Client: A tryptophan sits on a helix at this site on the target, antibiotic biosynthesis monooxygenase, and my nanobody lies against it.

The target sequence: MHAVIVSFTPQQGCADRLEALLLRQASDSLEKERHCQRFDVVRLRNENTFVLYELYRDEDAFRWHLETDHFHAFDQKSAPLVAEKKVLQGDLRQA

The starting nanobody: QVQLVESGGGSVQAGGSLRLSCAASGSTDSIFAMAWFRQAPGKGREGVAVIGPRIEYADAVKGRFTISQDNAKNTLYLQMNSLKPEDTAMYYCAALTKYLPGRNYLSEEVYDYWGQGTQVTVSS

Modelled complex:
């Protein structure tokens, strides 16, 4: 399975608004995408940071995720709320 | 190797409702998109509704038809309300199993697997 790990640092004062958008994207992806197997949203303690853990069937399933209207809506609405975004991709070796 | 089997077709008076189902089997993990098409006698096959990167409908059916799916059962549905005589057609389920970005997913050439069809007849 293709794993995607995303780190978001919200702009000052934007954490609650960003969280709402992240939870909506998680729900939309799990409901609407055949090959989104997991979409966890973690709000780190004592840090202004969210970590996402996403699992897709393969890289093509992730590329398909990036084509969806719910991803584009999230991307547009979240852009002004995010100070920093880091994306890591890899293969799941042990679940 | 995807197999698609439609059901739920029949005859109904104008204003009535029908719900079509399409059961997918085989290599269903390869499916990216599923759609309903229809073909009236003497006409080409036209797109009706699709679940792809987004849900899309042909203009003629917007507000009357609803496409949905149950991924756990690999089943596609078409709820058809307020049926009209012009909705009379053979209805086909189609699946796309290749990554094809940026296409018109209401176009029949996009899809690589097809069902046998189910007849819908709407009388005046």
């Amino acid at each position: 399975m293709h794993a995607v790990i995303v780190s978001f640092t919200p702009q000052q004062g934007c954490a609650d608004r960003l969280e709402a958008l992240l939870l909506r994207q998680a729900s939309d992806s799990l409901e609407k995408e055949r090959h989104c197997q997991r979409f966890d949203v973690v709000r780190l303690r004592n840090e202004n940071t969210f970590v996402l853990y996403e699992l897709y069937r393969d890289e093509d399933a992730f590329r398909w995720h990036l084509e969806t209207d719910h991803f584009h809506a999230f991307d547009q609405k979240s852009a002004p709320l995010v100070a920093e975004k880091k994306v890591l991709q890899g293969d799941l070796r042990q679940a | 190797q995807v197999q698609l089997v439609e059901s739920g077709g029949g005859s109904v008076q104008a204003g009535g409702s029908l719900r079509l189902s399409c059961a997918a089997s085989g290599s269903t993990d390869s499916i990216f998109a599923m759609a309903w098409f229809r073909q009236a006698p003497g006409k080409g096959r036209e797109g009706v509704a699709v679940i792809g990167p987004r849900i899309e409908y042909a203009d003629a059916v917007k507000g009357r038809f609803t496409i949905s799916q149950d991924n756990a059962k690999n089943t596609l549905y078409l709820q058809m309300n307020s049926l009209k005589p012009e909705d009379t057609a053979m209805y086909y389920c189609a699946a796309l199993t290749k990554y094809l970005p940026g296409r018109n997913y209401l176009s029949e050439e996009v899809y690589d697997y097809w069902g046998q069809g189910t007849q819908v007849t709407v009388s005046s």

What surrounds that tryptophan?

Consultant: Numbering sequentially along each chain, with no antibody scheme, it is target W64. Acidic D60, E67 and D69 lie nearby, and loops contribute R34, H35 and R57. Every structure and outcome here comes from computation, not measurement. Edits are in the binder, and each variant is compared with the reference, the best design so far, beginning with your sequence.

Client: Does F32Y/P53R/Y99P undermine what the reference does well?

Consultant: Yes, the prediction is far worse. Binder F32, P53 and Y99, one from each CDR loop, all rest against target W64 in the reference. The variant has no reliable pose, so its contacts are unknown. Disturbing several sides of that ring at once may be too much.

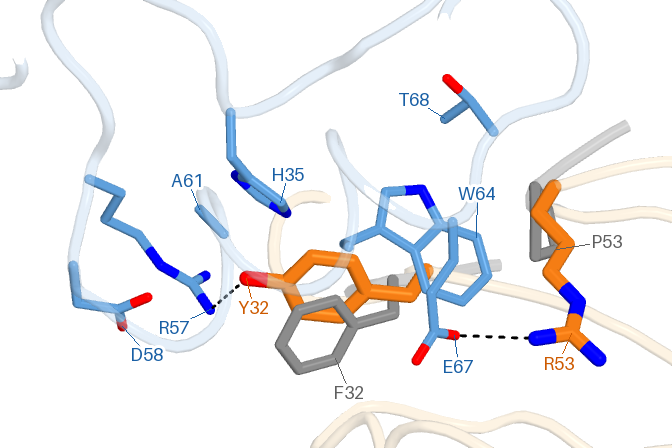
F32Y and P53R near target H35, W64 and E67, with old side chains gray, new ones orange and target residues blue. Only one of the repeated predictions is pictured each time, with dashes for its possible hydrogen bonds; the description keeps to bonds found in a majority of the models.

Client: If F32K/P53V were the only difference, would binding stay the same?

Consultant: No, it is predicted to fall sharply, with no dependable placement. Lysine removes an aromatic ring that meets target D60 and W64. Valine relaxes the backbone where binder P53 hydrogen-bonds to the main chain of target D69. Either could be responsible.

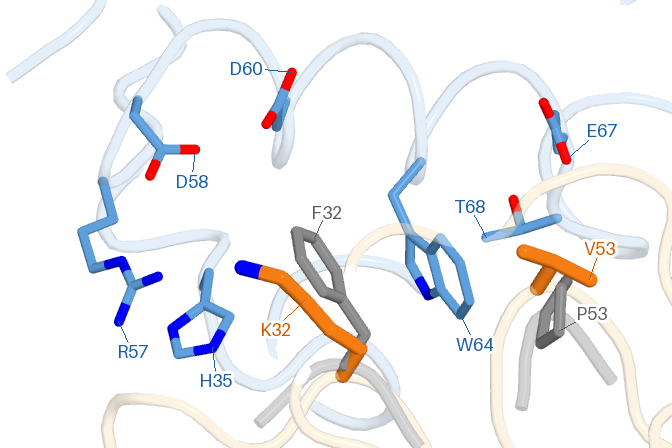
P53V and F32K with target D60, W64 and E67.

Client: Does I31N/R54N make a better binder?

Consultant: No, a worse one in the model, and its pose is uncertain. Binder I31 leans on target R34, while binder R54 forms a salt bridge with target D69. Asparagine offers neither the greasy surface nor the charge, which may explain the drop.

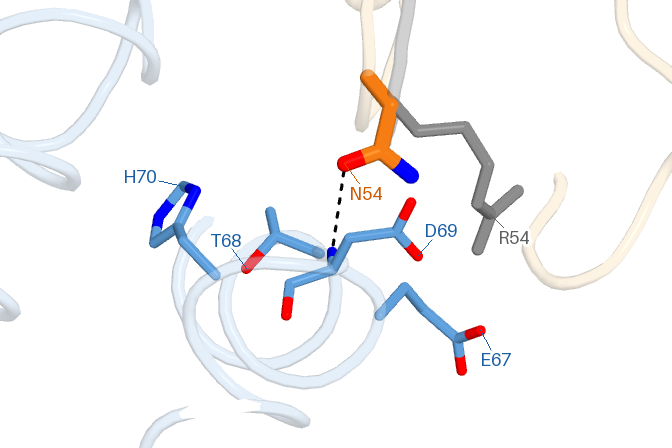
R54N beside target E67, T68 and D69.

Client: Does G52S/R54K/Y99F strengthen binding?

Consultant: No, predicted binding gets much weaker. Binder G52 only grazes target W64, R54 reaches target E67 and D69, and Y99 lies along target D60, R63 and W64. Lysine keeps the charge and phenylalanine the ring, yet no trustworthy pose emerges, and I can't single out a cause.

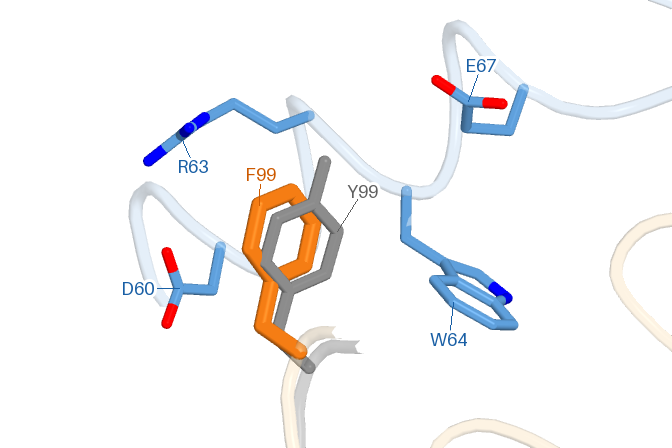
Y99F among target D60, R63, W64 and E67.

Client: Does D29T/P53I/Y105I undercut the reference?

Consultant: Yes, severely, by prediction. In the reference, binder D29 makes backbone hydrogen bonds to target H35 and R57, and both P53 and Y105 touch target W64. The variant can't be placed reliably. Proline's loss is a recurring suspect, though it hasn't been isolated.

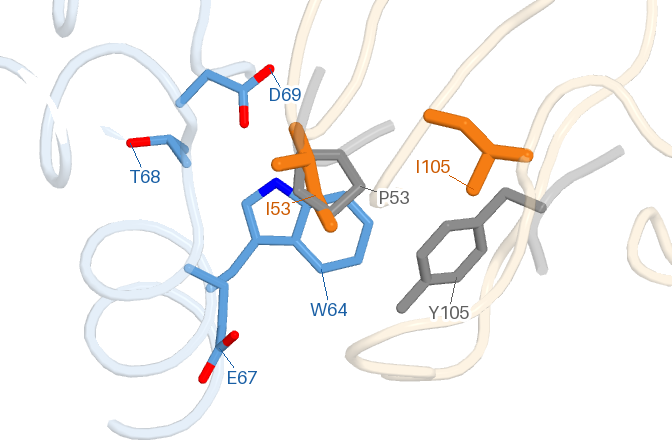
P53I and Y105I near target W64, E67 and D69.

Client: With only S30E/I31L changed, would binding hold?

Consultant: Yes, it is expected to stay about the same. Binder L31 keeps isoleucine's contact with target R34 and its backbone bond to H35, so a similar hydrophobe seems acceptable. Binder E30, like the serine, merely brushes the target. Elsewhere, binder Y99 gains a hydrogen bond to target E67, while binder D29 loses its bond to H35.

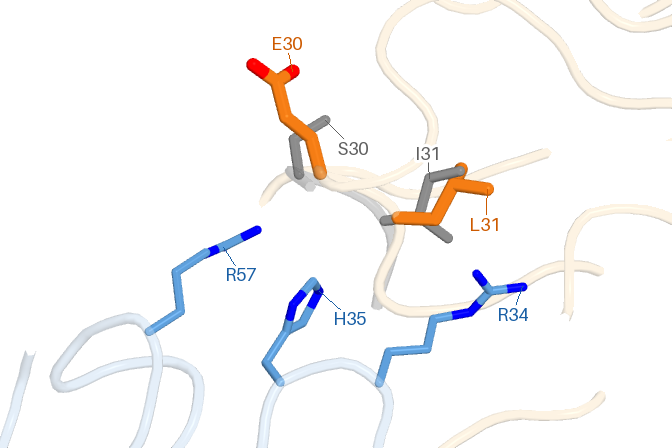
I31L and S30E beside target R34, H35 and R57.

Client: Is the binder any better with S30R/Y99I?

Consultant: No, it is modelled as much the same. Binder R30 stays peripheral. I99 keeps contact with target D60 and W64 but gives up R63. Binder G102 and Y105 gain hydrogen bonds to target E67, perhaps compensating. Position 99 apparently needn't be aromatic.

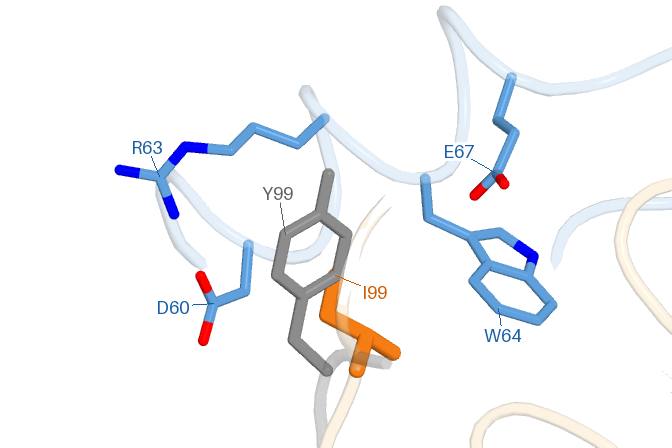
Y99I against target D60, R63, W64 and E67.

Client: Does I31F/G52N/Y99T tighten binding?

Consultant: No, computed binding weakens, and the pose is unresolved. The edits put a bulky ring where the binder meets target R34, a polar group near target W64, and a short side chain where tyrosine spanned D60 to W64. Any of these might spoil the fit.

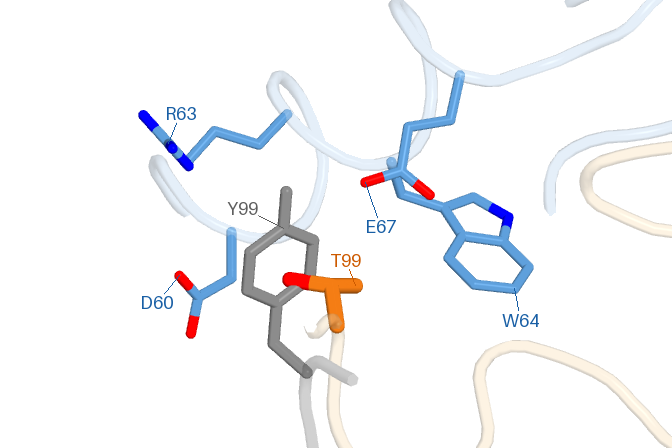
Y99T near target D60, R63, W64 and E67.

Client: Does F32W/L96F/Y99R undermine the reference's strengths?

Consultant: No, it is predicted to build on them, and becomes the reference. Binder W32 keeps phenylalanine's contacts with target D60 and W64 and extends to H35 and A61. F96 settles against W64, which leucine hardly reached. R99 still lies along D60 and W64 and adds a salt bridge to target E67. Broader rings and a complementary charge plausibly outweigh the losses, which include binder R54's salt bridge and Y105's packing, but the credit is shared.

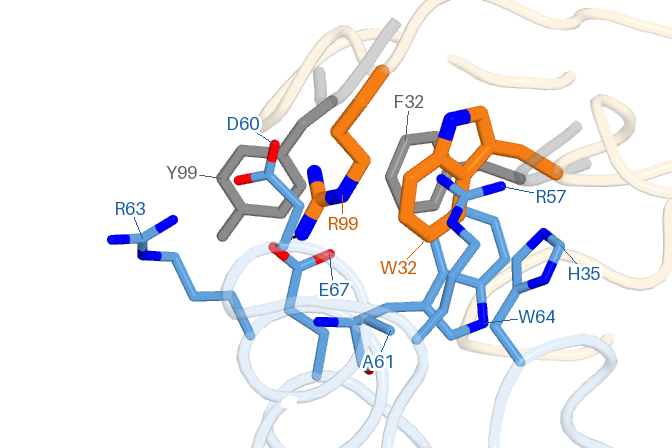
F32W and Y99R with target H35, D60, A61, W64 and E67.

Client: If I55K/S107D alone set a variant apart, would binding be unchanged?

Consultant: No, predicted binding increases, so both edits carry forward. Neither position, in CDR2 and CDR3 respectively, touches the target consistently before or after, so direct contacts don't explain it. The effect may be indirect: binder R54 regains its salt bridge to target D69, and framework K73 engages target E33, although binder N71 loses a hydrogen bond to target R34.

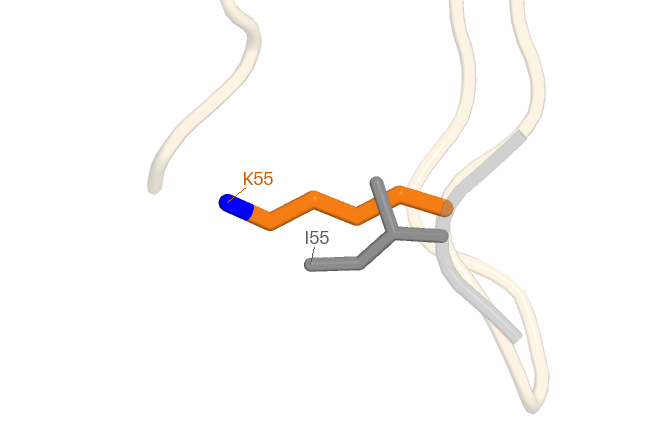
I55K, with no target residue close enough to be drawn.

Client: Does D29S/I31T/R99K give a better binder?

Consultant: No, a far worse one, as predicted, without a credible pose. In the reference, binder D29 and I31 hold the target loops at R57, R34 and H35, and R99 pairs with target E67. Threonine offers less hydrophobic surface, and lysine lacks arginine's flat, multiply bonding tip. Retaining the positive charge isn't enough in this combination.

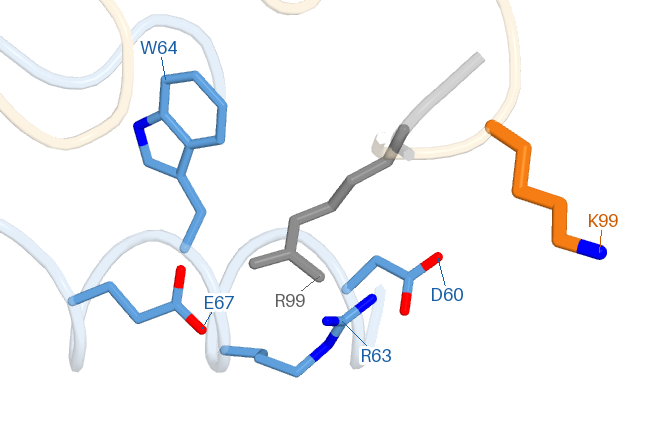
R99K near target D60, R63, W64 and E67.

Client: Does I31V/A33K strengthen the hold on the target?

Consultant: No, the predicted hold is much weaker and the placement unclear. Binder A33 sits directly against target W64, where a long, charged lysine may not fit. Valine also trims the side chain that meets target R34.

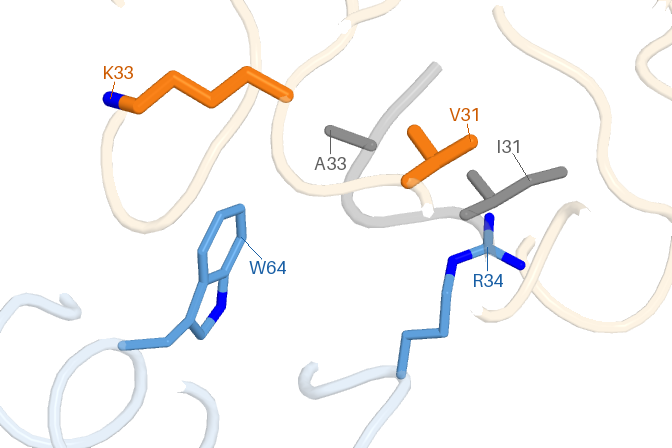
I31V and A33K beside target R34 and W64.

Client: Does T28Y/W32L/P53L erode what the reference achieves?

Consultant: Yes, heavily, in the prediction, and no pose is convincing. Binder T28 only skims target R34, but W32 spreads across target H35, D60, A61 and W64, and P53 meets W64, E67 and T68. Leucine reproduces neither the broad ring nor the rigid backbone, making those edits the likelier causes.

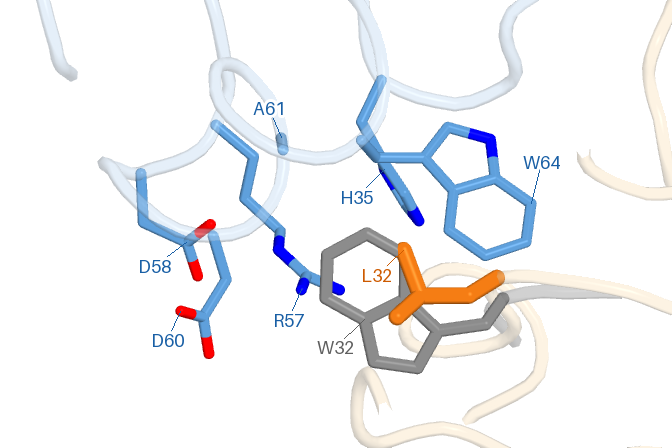
W32L near target H35, D60, A61 and W64.

Client: Were A33G/L100H/Y105L the only change, would binding remain level?

Consultant: No, it is expected to rise, and this becomes the reference. Binder G33 mostly withdraws from target W64, L105 gives up tyrosine's faint contact with it, and position 100 stays clear of the target. Framework N71 now bonds to target R34 and the E31 backbone, while binder K73 loses its contacts. Smaller side chains may let the binder reseat, though the local contacts don't explain the gain.

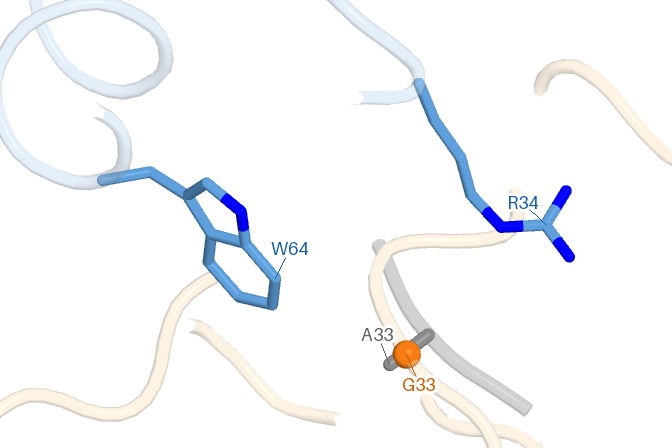
A33G with target R34 and W64.

Client: Does R99Y/P101K improve the binder?

Consultant: No, it computes as about equal, so the reference stays. Binder R99 by now forms salt bridges with target D60 and E67, but sits near the like charge of target R63. Tyrosine covers the same stretch and hydrogen-bonds to E67, possibly shedding attraction and repulsion together. Binder position 101 makes no lasting contact either way.

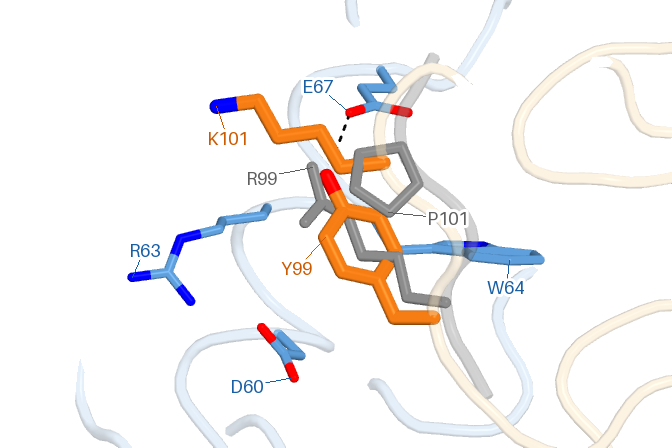
R99Y and P101K, shown with target D60, R63, W64 and E67.

Client: Does G52M/F96Y strengthen binding?

Consultant: Yes, predicted binding strengthens, and both edits are kept. Where glycine scarcely met target W64, binder M52 nestles against target K32, W64 and T68. A flexible hydrophobe plausibly fills that space better than the polar serine or asparagine in earlier variants, although none is tested alone. Binder Y96 eases away from W64, the backbones of binder P53 and K55 bond to target D69, and binder N74 takes over N71's hydrogen bond to target R34.

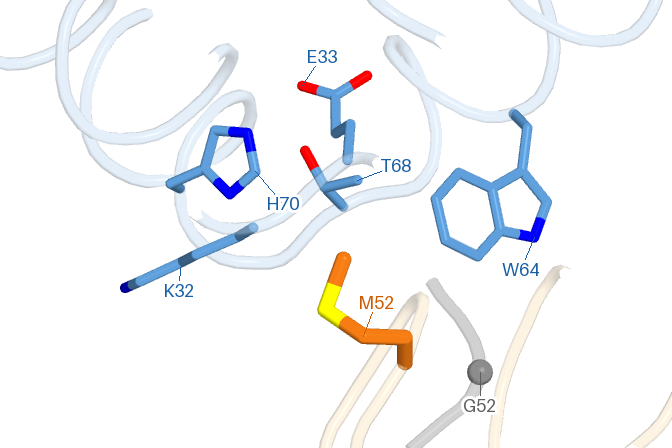
G52M among target K32, W64 and T68.

Client: Does T28I/P53I/R54K undermine the reference?

Consultant: Yes, the predicted loss is large, with no firm pose. Binder T28 is marginal, but P53 fits against target W64, E67 and T68 and bonds to the D69 backbone, while R54 rests on D69. Altering these neighbours may unsettle CDR2.

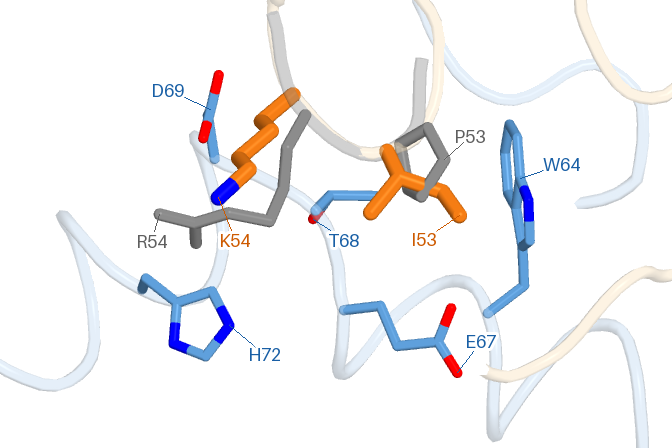
P53I and R54K laid onto the reference's pose, near target W64, E67, T68 and D69.

Client: Which design comes out best overall?

Consultant: The one carrying F32W/A33G/G52M/I55K/L96Y/Y99R/L100H/Y105L/S107D. It is predicted to bind far better than the start, with a confidently modelled interface, though real binding is unknown.

Its sequence: QVQLVESGGGSVQAGGSLRLSCAASGSTDSIWGMAWFRQAPGKGREGVAVIMPRKEYADAVKGRFTISQDNAKNTLYLQMNSLKPEDTAMYYCAAYTKRHPGRNLLDEEVYDYWGQGTQVTVSS

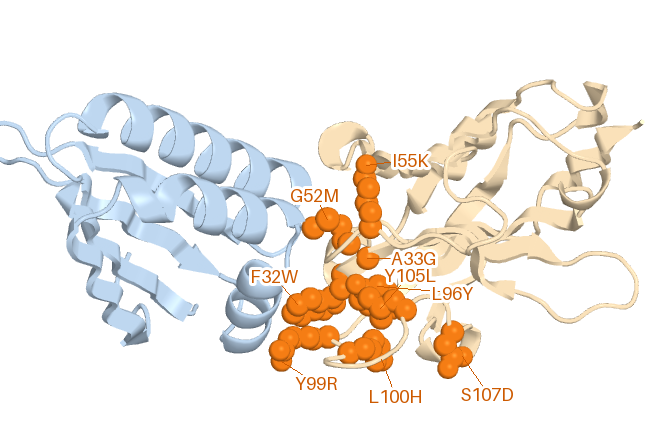
The whole final complex, with the target pale blue, the binder pale orange and side chains that differ from the start as orange spheres.

Client: What does this target want from a binder?

Consultant: The predictions favor surrounding target W64 with a broad tryptophan at binder 32, a flexible methionine at 52 and proline at 53, while keeping 33 small. Binder 99 wants a side chain that lies along target D60 and W64. Arginine adds salt bridges to D60 and E67, but tyrosine does about as well, as does isoleucine in an earlier background.

At the edges, they favor isoleucine or leucine at binder 31 against target R34, arginine at 54 beside target D69, and a CDR2 backbone able to bond to D69. Framework N71 and N74 add hydrogen bonds around target E31, K32 and R34.

They argue against replacing binder P53 or R54, shrinking 32, putting lysine at 33, or using polar residues at 31 or 52. Every variant with such an edit is predicted to bind worse, but each carries other edits too, so these cautions remain inferences.